Biochemist: The target is bacterial ribosome-binding factor A: MESLRLKKIESTYKDTMTELLLTSVSDPFLHDVQITEIKISPDLHQARVYFYIADRTREREVLKGFRRSKGFLKKELSVRVQLRYVPDLDFFYDDQVEKNQKMDELFRQINHPK

The starting antibody Fv is: VH: QVQLQQSGAEVKKPGSSVKVSCKASGGTFSSNVISWVRQAPGQGLEWMGGIFPRLGHANYAQKFQGRVTITADESTSTAYMELSSLRSEDTAVYYCAQISRRQKGLGYWGKGTLVTVSS VL: SYVLTQPPSASGTPGQRVAISCSGSNSNIGFGLIHWYQQLPGAAPKLLIYSNNNRPSGVPDRFSGSNSGTSASLAISRLQSEDEADYYCAAIDQSLRGDVFGGGTKVTVL

In silico complex, binder last:
Amino acid sequence: MESLRLKKIESTYKDTMTELLLTSVSDPFLHDVQITEIKISPDLHQARVYFYIADRTREREVLKGFRRSKGFLKKELSVRVQLRYVPDLDFFYDDQVEKNQKMDELFRQINHPK
Amino acid sequence: QVQLQQSGAEVKKPGSSVKVSCKASGGTFSSNVISWVRQAPGQGLEWMGGIFPRLGHANYAQKFQGRVTITADESTSTAYMELSSLRSEDTAVYYCAQISRRQKGLGYWGKGTLVTVSS
Amino acid sequence: SYVLTQPPSASGTPGQRVAISCSGSNSNIGFGLIHWYQQLPGAAPKLLIYSNNNRPSGVPDRFSGSNSGTSASLAISRLQSEDEADYYCAAIDQSLRGDVFGGGTKVTVL
Repeated sequence: MESLRLKKIESTYKDTMTELLLTSVSDPFLHDVQITEIKISPDLHQARVYFYIADRTREREVLKGFRRSKGFLKKELSVRVQLRYVPDLDFFYDDQVEKNQKMDELFRQINHPK
Repeated sequence: QVQLQQSGAEVKKPGSSVKVSCKASGGTFSSNVISWVRQAPGQGLEWMGGIFPRLGHANYAQKFQGRVTITADESTSTAYMELSSLRSEDTAVYYCAQISRRQKGLGYWGKGTLVTVSS
Repeated sequence: SYVLTQPPSASGTPGQRVAISCSGSNSNIGFGLIHWYQQLPGAAPKLLIYSNNNRPSGVPDRFSGSNSGTSASLAISRLQSEDEADYYCAAIDQSLRGDVFGGGTKVTVL
């Protein structure tokens, strides 16, 4: 029951962040970032925001962009998704997306040995 | 490859309404933004509004607030723009466009729908 | 009038460089991403430059964008006859909470 409610909150946060990044965030460092997953602590005080970019060499630059945009994002999320607490946001690169893409490419290449 | 197919040209009388459709294929409709941009004959581009379909959130330019309604149907991957209380000044080509998520610009455009308002 | 200001026209001969200005404010160009669109006669607009100075795949490197303060510029080097089109700048405006376009610049190749 509570974990289903938390998953709905996480899904709504992810969709809202995606909309904000597409429509309202103008930081150049964030121009190509995708949100892949948001995990919110059960007490609603912390949110881990996972992101992906195709060129991982830009990871530090993107983290700087998120740091600059955190106040705006928290404010907009609090207005659009009304929770008892406004979670603090921490941003992490989603290594799982990169690993899954590498495994898919290797799987396809197994059929073309040289 | 996102492709956007718009409904056909319309001729309308002043005071009526028009509803233009925009069907998307080849992309992620529900988690992206569809924008509506119009262009009167010999004039520039004018943003009317947009929608994020999964949340049903529409946003409108102030000029059109109260006359425009933008909606989306996730099951058919189709966005709609309805403009009411039509005037002759509303004669224009109406484009739908989708944000390119990796570029944040309007990367995919429909061919446009001509709406002619004449008395 | 348009929120972003562009000259109504610009011209050059083949091989020349043409630049198109786009003037805005702190609420749009000053802290925003600027995009440029090309509209060939009778066609829908096409994304030409995104996020200030990036080219989509298929856009020649003779098109370049730049911005400083509340202004942006599109440059077309080695002008060719197929570059004859209308060019629009666009940005998100944080005060208006939406997209804004320039009035467009008609480029003529002489």

Where do they meet?

Structural biologist: Along a target helix and the following loop. Heavy-chain CDR-H2 covers target Asp15, Thr18 and Glu19, while heavy-chain Val33 and Ile99 touch target Leu22. The light chain reaches target Thr23, Ser26, Pro28 and His31. Numbering is sequential within each chain. All structures and binding effects here are predicted, not measured.

Biochemist: Does heavy-chain Phe52→Arg, with light-chain Ser51→Asp and Gln94→Val, worsen binding?

Structural biologist: Yes, it is predicted to be far worse, with no reliable pose. Heavy-chain Phe52 originally lies against target Asp15, Thr18 and Glu19, and light-chain Ser51 against target His31; light-chain Gln94 has no steady partner. Losing the aromatic packing may outweigh any charge attraction.

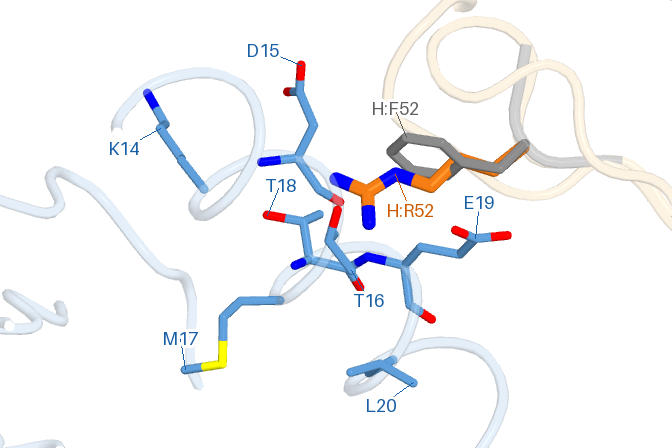
Heavy-chain Phe52→Arg overlaid on the parent pose, old side chain gray and new orange, with target Asp15, Thr18 and Glu19 in blue. In every panel, a dashed line is a polar contact in that particular model; the text goes by what most predictions agree on, which may be fewer bonds.

Biochemist: How do heavy-chain Leu55→Arg and Lys104→Met look?

Structural biologist: Poor; predicted binding deteriorates sharply, and placement is uncertain. In the parent, the leucine touches target Asp15, and the lysine hydrogen-bonds to the backbone of target Leu21 and Val25. Methionine's side chain cannot donate those bonds, though either mutation could be responsible.

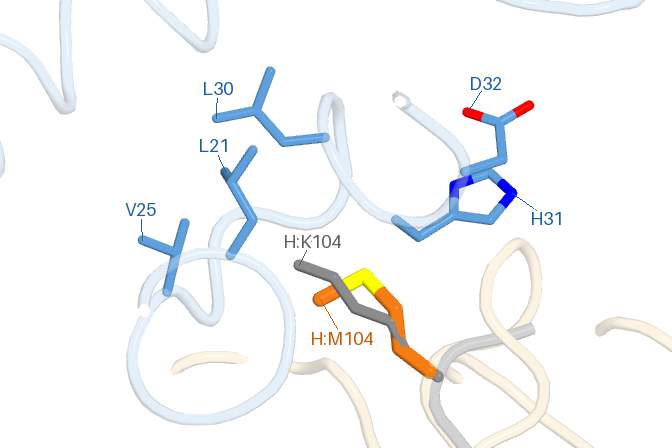
Heavy-chain Lys104→Met overlaid on the parent pose, near target Leu21, Val25 and His31.

Biochemist: Do light-chain Phe31→Ser and Leu33→Thr increase binding, decrease it or leave it unchanged?

Structural biologist: Predicted binding increases, making this the parent sequence. Where phenylalanine only grazes target Ser26, serine makes a backbone hydrogen bond. Threonine gives up leucine's contact with target Pro28 but bonds to Ser26's backbone, and light-chain Gln94 gains a bond to target Ser24. Small polar residues seem to suit this loop.

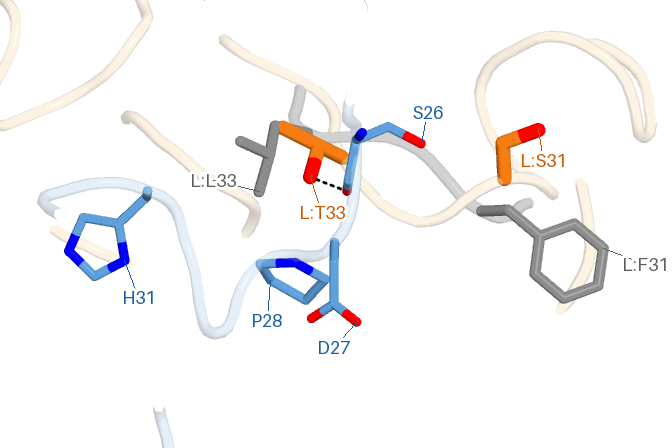
Light-chain Phe31→Ser and Leu33→Thr beside target Ser26 and Pro28.

Biochemist: Is the design with light-chain Thr33→Ala and Ile92→Phe worse than that parent?

Structural biologist: Yes, modelled binding is worse. Alanine bonds to target Ser26 through its backbone but lacks threonine's hydroxyl, while phenylalanine covers target Thr23 and Ser24 as isoleucine does. Light-chain Gln94 also loses its bonds to target Ser24 and Ser26, suggesting a weakened polar network.

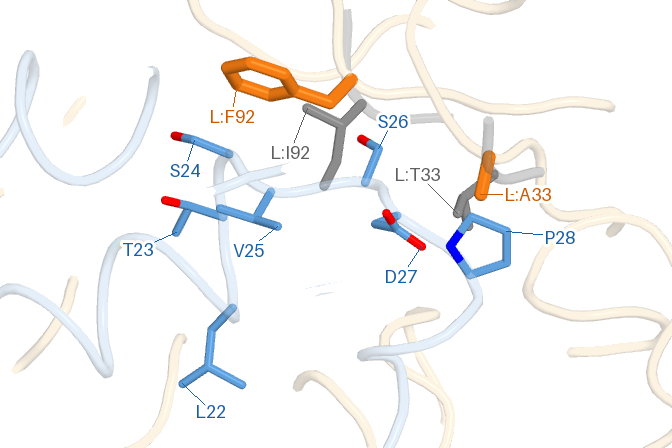
Light-chain Thr33→Ala and Ile92→Phe beside target Thr23, Ser24 and Ser26.

Biochemist: What about heavy-chain Phe52→Tyr with light-chain Arg97→Ile?

Structural biologist: Unremarkable, with predicted binding about unchanged, so the parent stays. Tyrosine keeps the ring's packing and adds a hydrogen bond to target Asp15. Removing arginine sacrifices a salt bridge to target Glu76 but relieves a like-charge approach to target Arg80. Gains and losses may cancel.

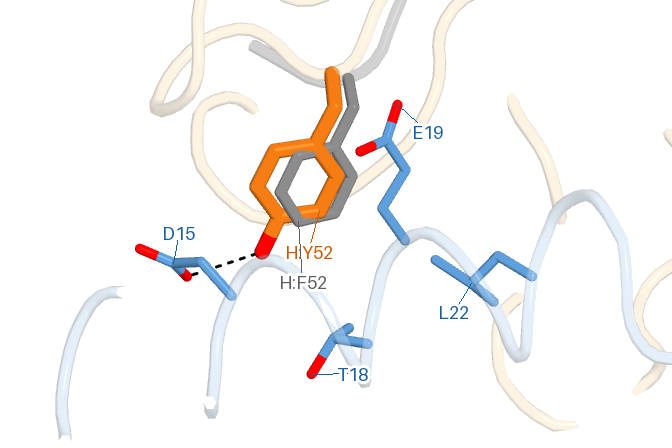
Heavy-chain Phe52→Tyr beside target Asp15, Thr18 and Glu19.

Biochemist: How would you classify heavy-chain Arg54→Tyr with Arg102→Gln?

Structural biologist: Greatly decreased predicted binding, without a dependable pose. Heavy-chain Arg54 forms a salt bridge with target Asp15, which tyrosine cannot replace, and heavy-chain Arg102 skims target His31 and Asp32. Removing positive charges near these acids probably hurts.

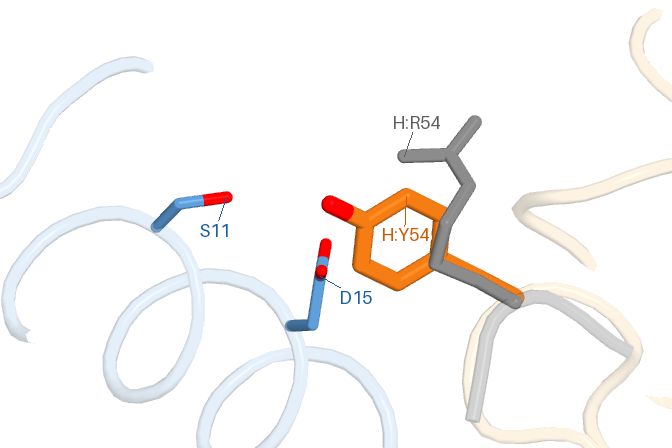
Heavy-chain Arg54→Tyr overlaid on the parent pose, near target Ser11 and Asp15.

Biochemist: Do heavy-chain Val33→Leu and Phe52→His weaken binding?

Structural biologist: Yes, severely in the prediction, which settles on no clear arrangement. The parent's valine fits against target Leu22 and Thr23. Leucine might crowd that spot, and the smaller, more polar histidine might cover the helix less well than phenylalanine.

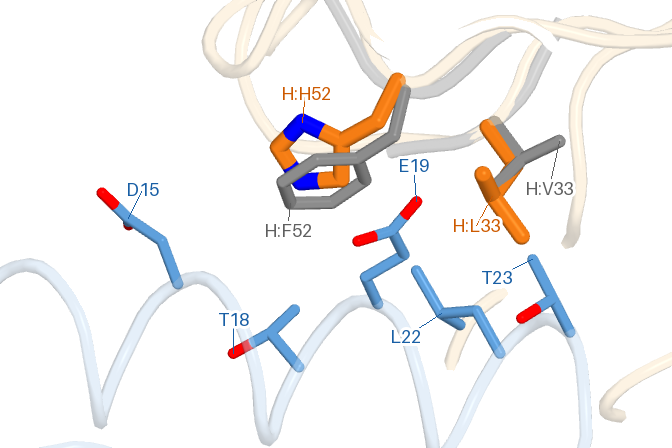
Heavy-chain Val33→Leu and Phe52→His overlaid on the parent pose, near target Glu19, Leu22 and Thr23.

Biochemist: How do heavy-chain Phe52→Gly and Leu55→Thr fare?

Structural biologist: Poorly; computed binding falls steeply. Glycine leaves almost none of the ring's contact with the helix. Threonine still touches target Asp15 and bonds to target Glu19, but heavy-chain His57 loses its own bond there. The new bond apparently cannot repay those losses.

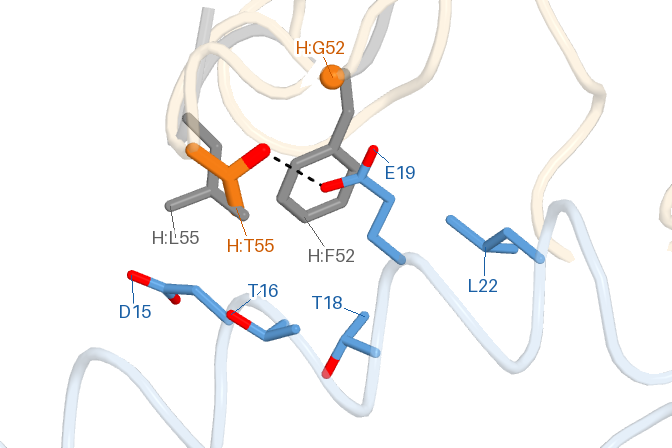
Heavy-chain Phe52→Gly and Leu55→Thr beside target Asp15, Thr18 and Glu19.

Biochemist: Which way does binding move with heavy-chain Phe52→Ile and Ile99→Leu?

Structural biologist: Far down, by prediction. The original residues meet the target helix, the isoleucine at Leu22. Both replacements are hydrophobic, so shape may matter, but without a trustworthy pose the contacts cannot settle it.

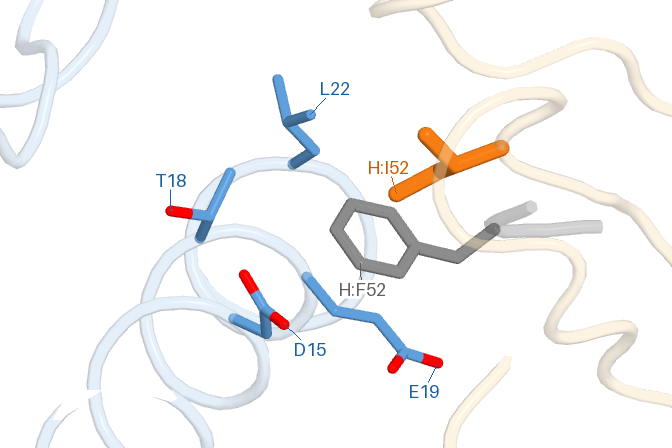
Heavy-chain Phe52→Ile with target Asp15, Thr18, Glu19 and Leu22.

Biochemist: Is heavy-chain Lys104→Gln with light-chain Gln94→Glu worse than the parent sequence?

Structural biologist: Yes, it is expected to bind far worse, and no convincing complex emerges. Lysine's charge is lost beside the backbone carbonyls of target Leu21 and Val25. Glutamate, unlike the glutamine it replaces, cannot donate side-chain hydrogen bonds to target Ser24 or Ser26. Either could matter.

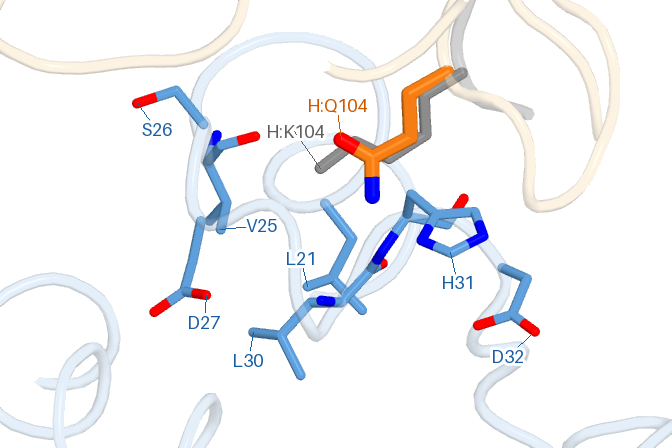
Heavy-chain Lys104→Gln overlaid on the parent pose, near target Leu21, Val25 and His31.

Biochemist: What is the outlook for heavy-chain Gln103→Thr and Lys104→Arg?

Structural biologist: Promising: predicted binding improves, and this becomes the parent sequence. Threonine, like glutamine, only brushes target His31. Arginine bonds to the backbone of target Leu21, Leu30, His31 and Val33, and rests against Leu21, Leu22 and His31. Its broad guanidinium group plausibly bridges carbonyls that lysine cannot span.

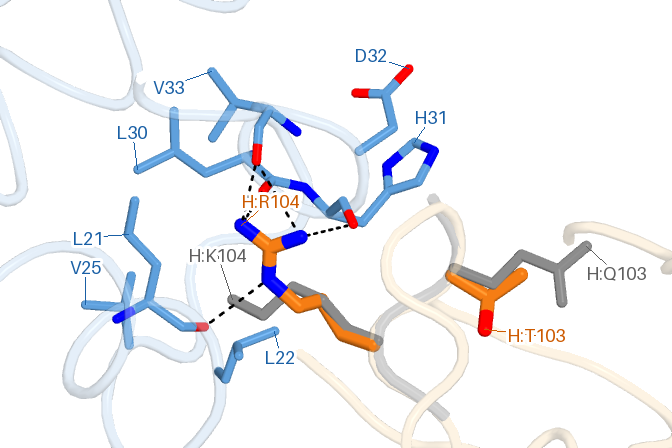
Heavy-chain Gln103→Thr and Lys104→Arg beside target Leu21, Leu30, His31 and Val33.

Biochemist: Classify heavy-chain Arg54→Lys with light-chain Gly32→Asn.

Structural biologist: Modelled binding decreases. Lysine preserves the salt bridge to target Asp15. Asparagine presses against target Ser26, which glycine hardly reaches, while light-chain Thr33 shifts its packing from target Ser26 to Pro28. These contacts don't clearly explain the decline.

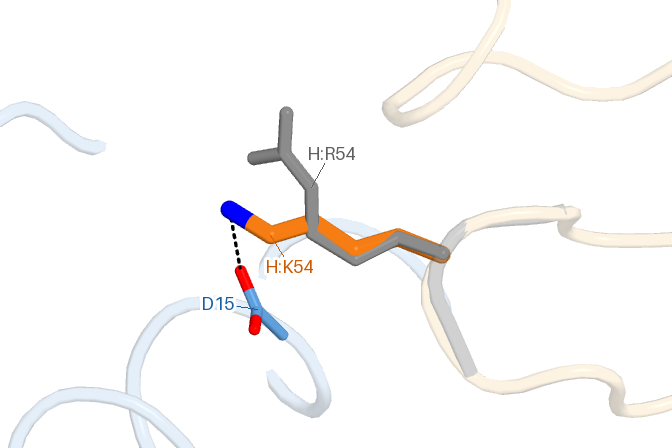
Heavy-chain Arg54→Lys beside target Asp15.

Biochemist: Is binding worse with heavy-chain Arg54→Lys and Arg101→Ile plus light-chain Gln94→His?

Structural biologist: No, it is predicted to be better, and all three enter the parent sequence. Lysine again pairs with target Asp15. Isoleucine replaces arginine's glancing contacts with packing against target Leu22 and a backbone bond to target Asp32. Histidine trades glutamine's bond to target Ser24 for one to Ser26, and touches target Phe72. Added nonpolar contact may help, though no mutation is isolated.

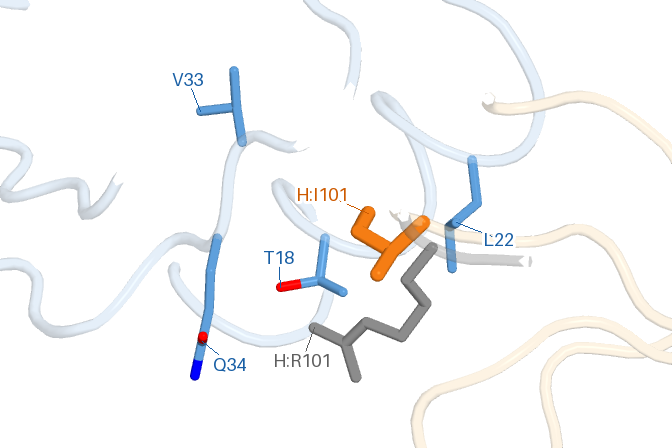
Heavy-chain Arg101→Ile beside target Thr18, Leu22, Val33 and Gln34.

Biochemist: How does heavy-chain Arg104→Lys look with light-chain Thr33→Ile and Ser51→Met?

Structural biologist: Poor; expected binding deteriorates greatly. Lysine bonds to the backbone of target Leu21 and Val25, whereas this parent's arginine reaches target Val25, Asp27 and Leu30. Isoleucine loses threonine's bonds to target Ser26. Methionine adds packing against target Pro28 and His31, but light-chain Tyr50 loses its contact with the latter. Lost hydrogen bonds are a likely cause.

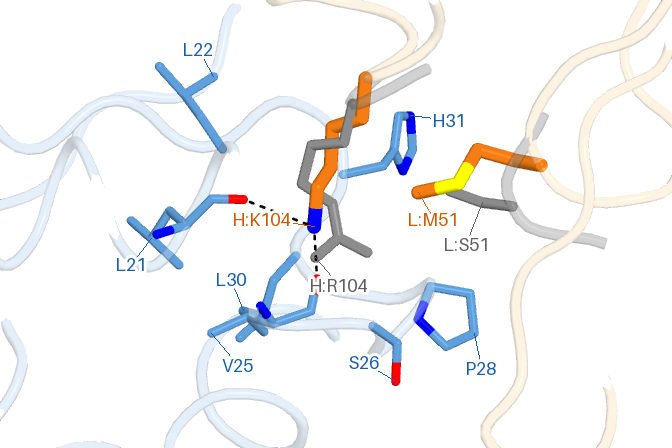
Heavy-chain Arg104→Lys and light-chain Ser51→Met beside target Val25, Pro28 and His31.

Biochemist: Which design is best overall?

Structural biologist: The one carrying heavy-chain Arg54→Lys, Arg101→Ile, Gln103→Thr and Lys104→Arg, with light-chain Phe31→Ser, Leu33→Thr and Gln94→His. It is predicted to bind far better than the start, with a confidently modelled interface.

Its sequence is: VH: QVQLQQSGAEVKKPGSSVKVSCKASGGTFSSNVISWVRQAPGQGLEWMGGIFPKLGHANYAQKFQGRVTITADESTSTAYMELSSLRSEDTAVYYCAQISIRTRGLGYWGKGTLVTVSS VL: SYVLTQPPSASGTPGQRVAISCSGSNSNIGSGTIHWYQQLPGAAPKLLIYSNNNRPSGVPDRFSGSNSGTSASLAISRLQSEDEADYYCAAIDHSLRGDVFGGGTKVTVL

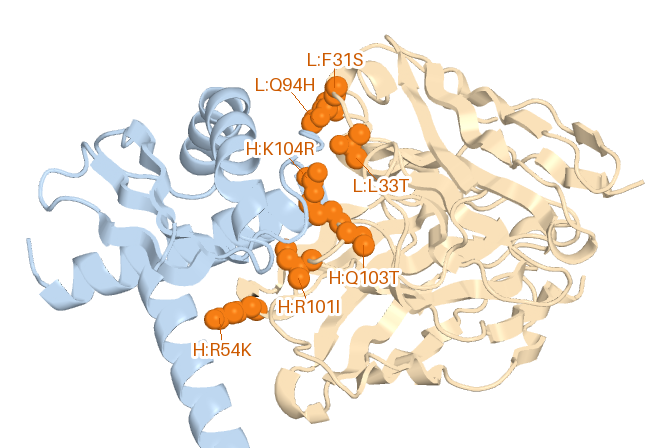
The final complex, target pale blue and binder pale orange, with side chains that differ from the start as orange spheres.

Biochemist: So what does this target want?

Structural biologist: Along the helix, the predictions favor phenylalanine or tyrosine at heavy-chain 52, a positive charge at heavy-chain 54 facing target Asp15, and hydrophobic heavy-chain Val33, Ile99 and Ile101 around target Leu22. At the loop, they favor hydrogen bonding: heavy-chain Arg104 to the backbone, and light-chain Ser31, Thr33 and His94 to target Ser26. They disfavor designs that lose the six-membered ring at heavy-chain 52, neutralize heavy-chain 54 or 104, or make light-chain 33 nonpolar. Because the mutations come in groups, each preference remains an inference.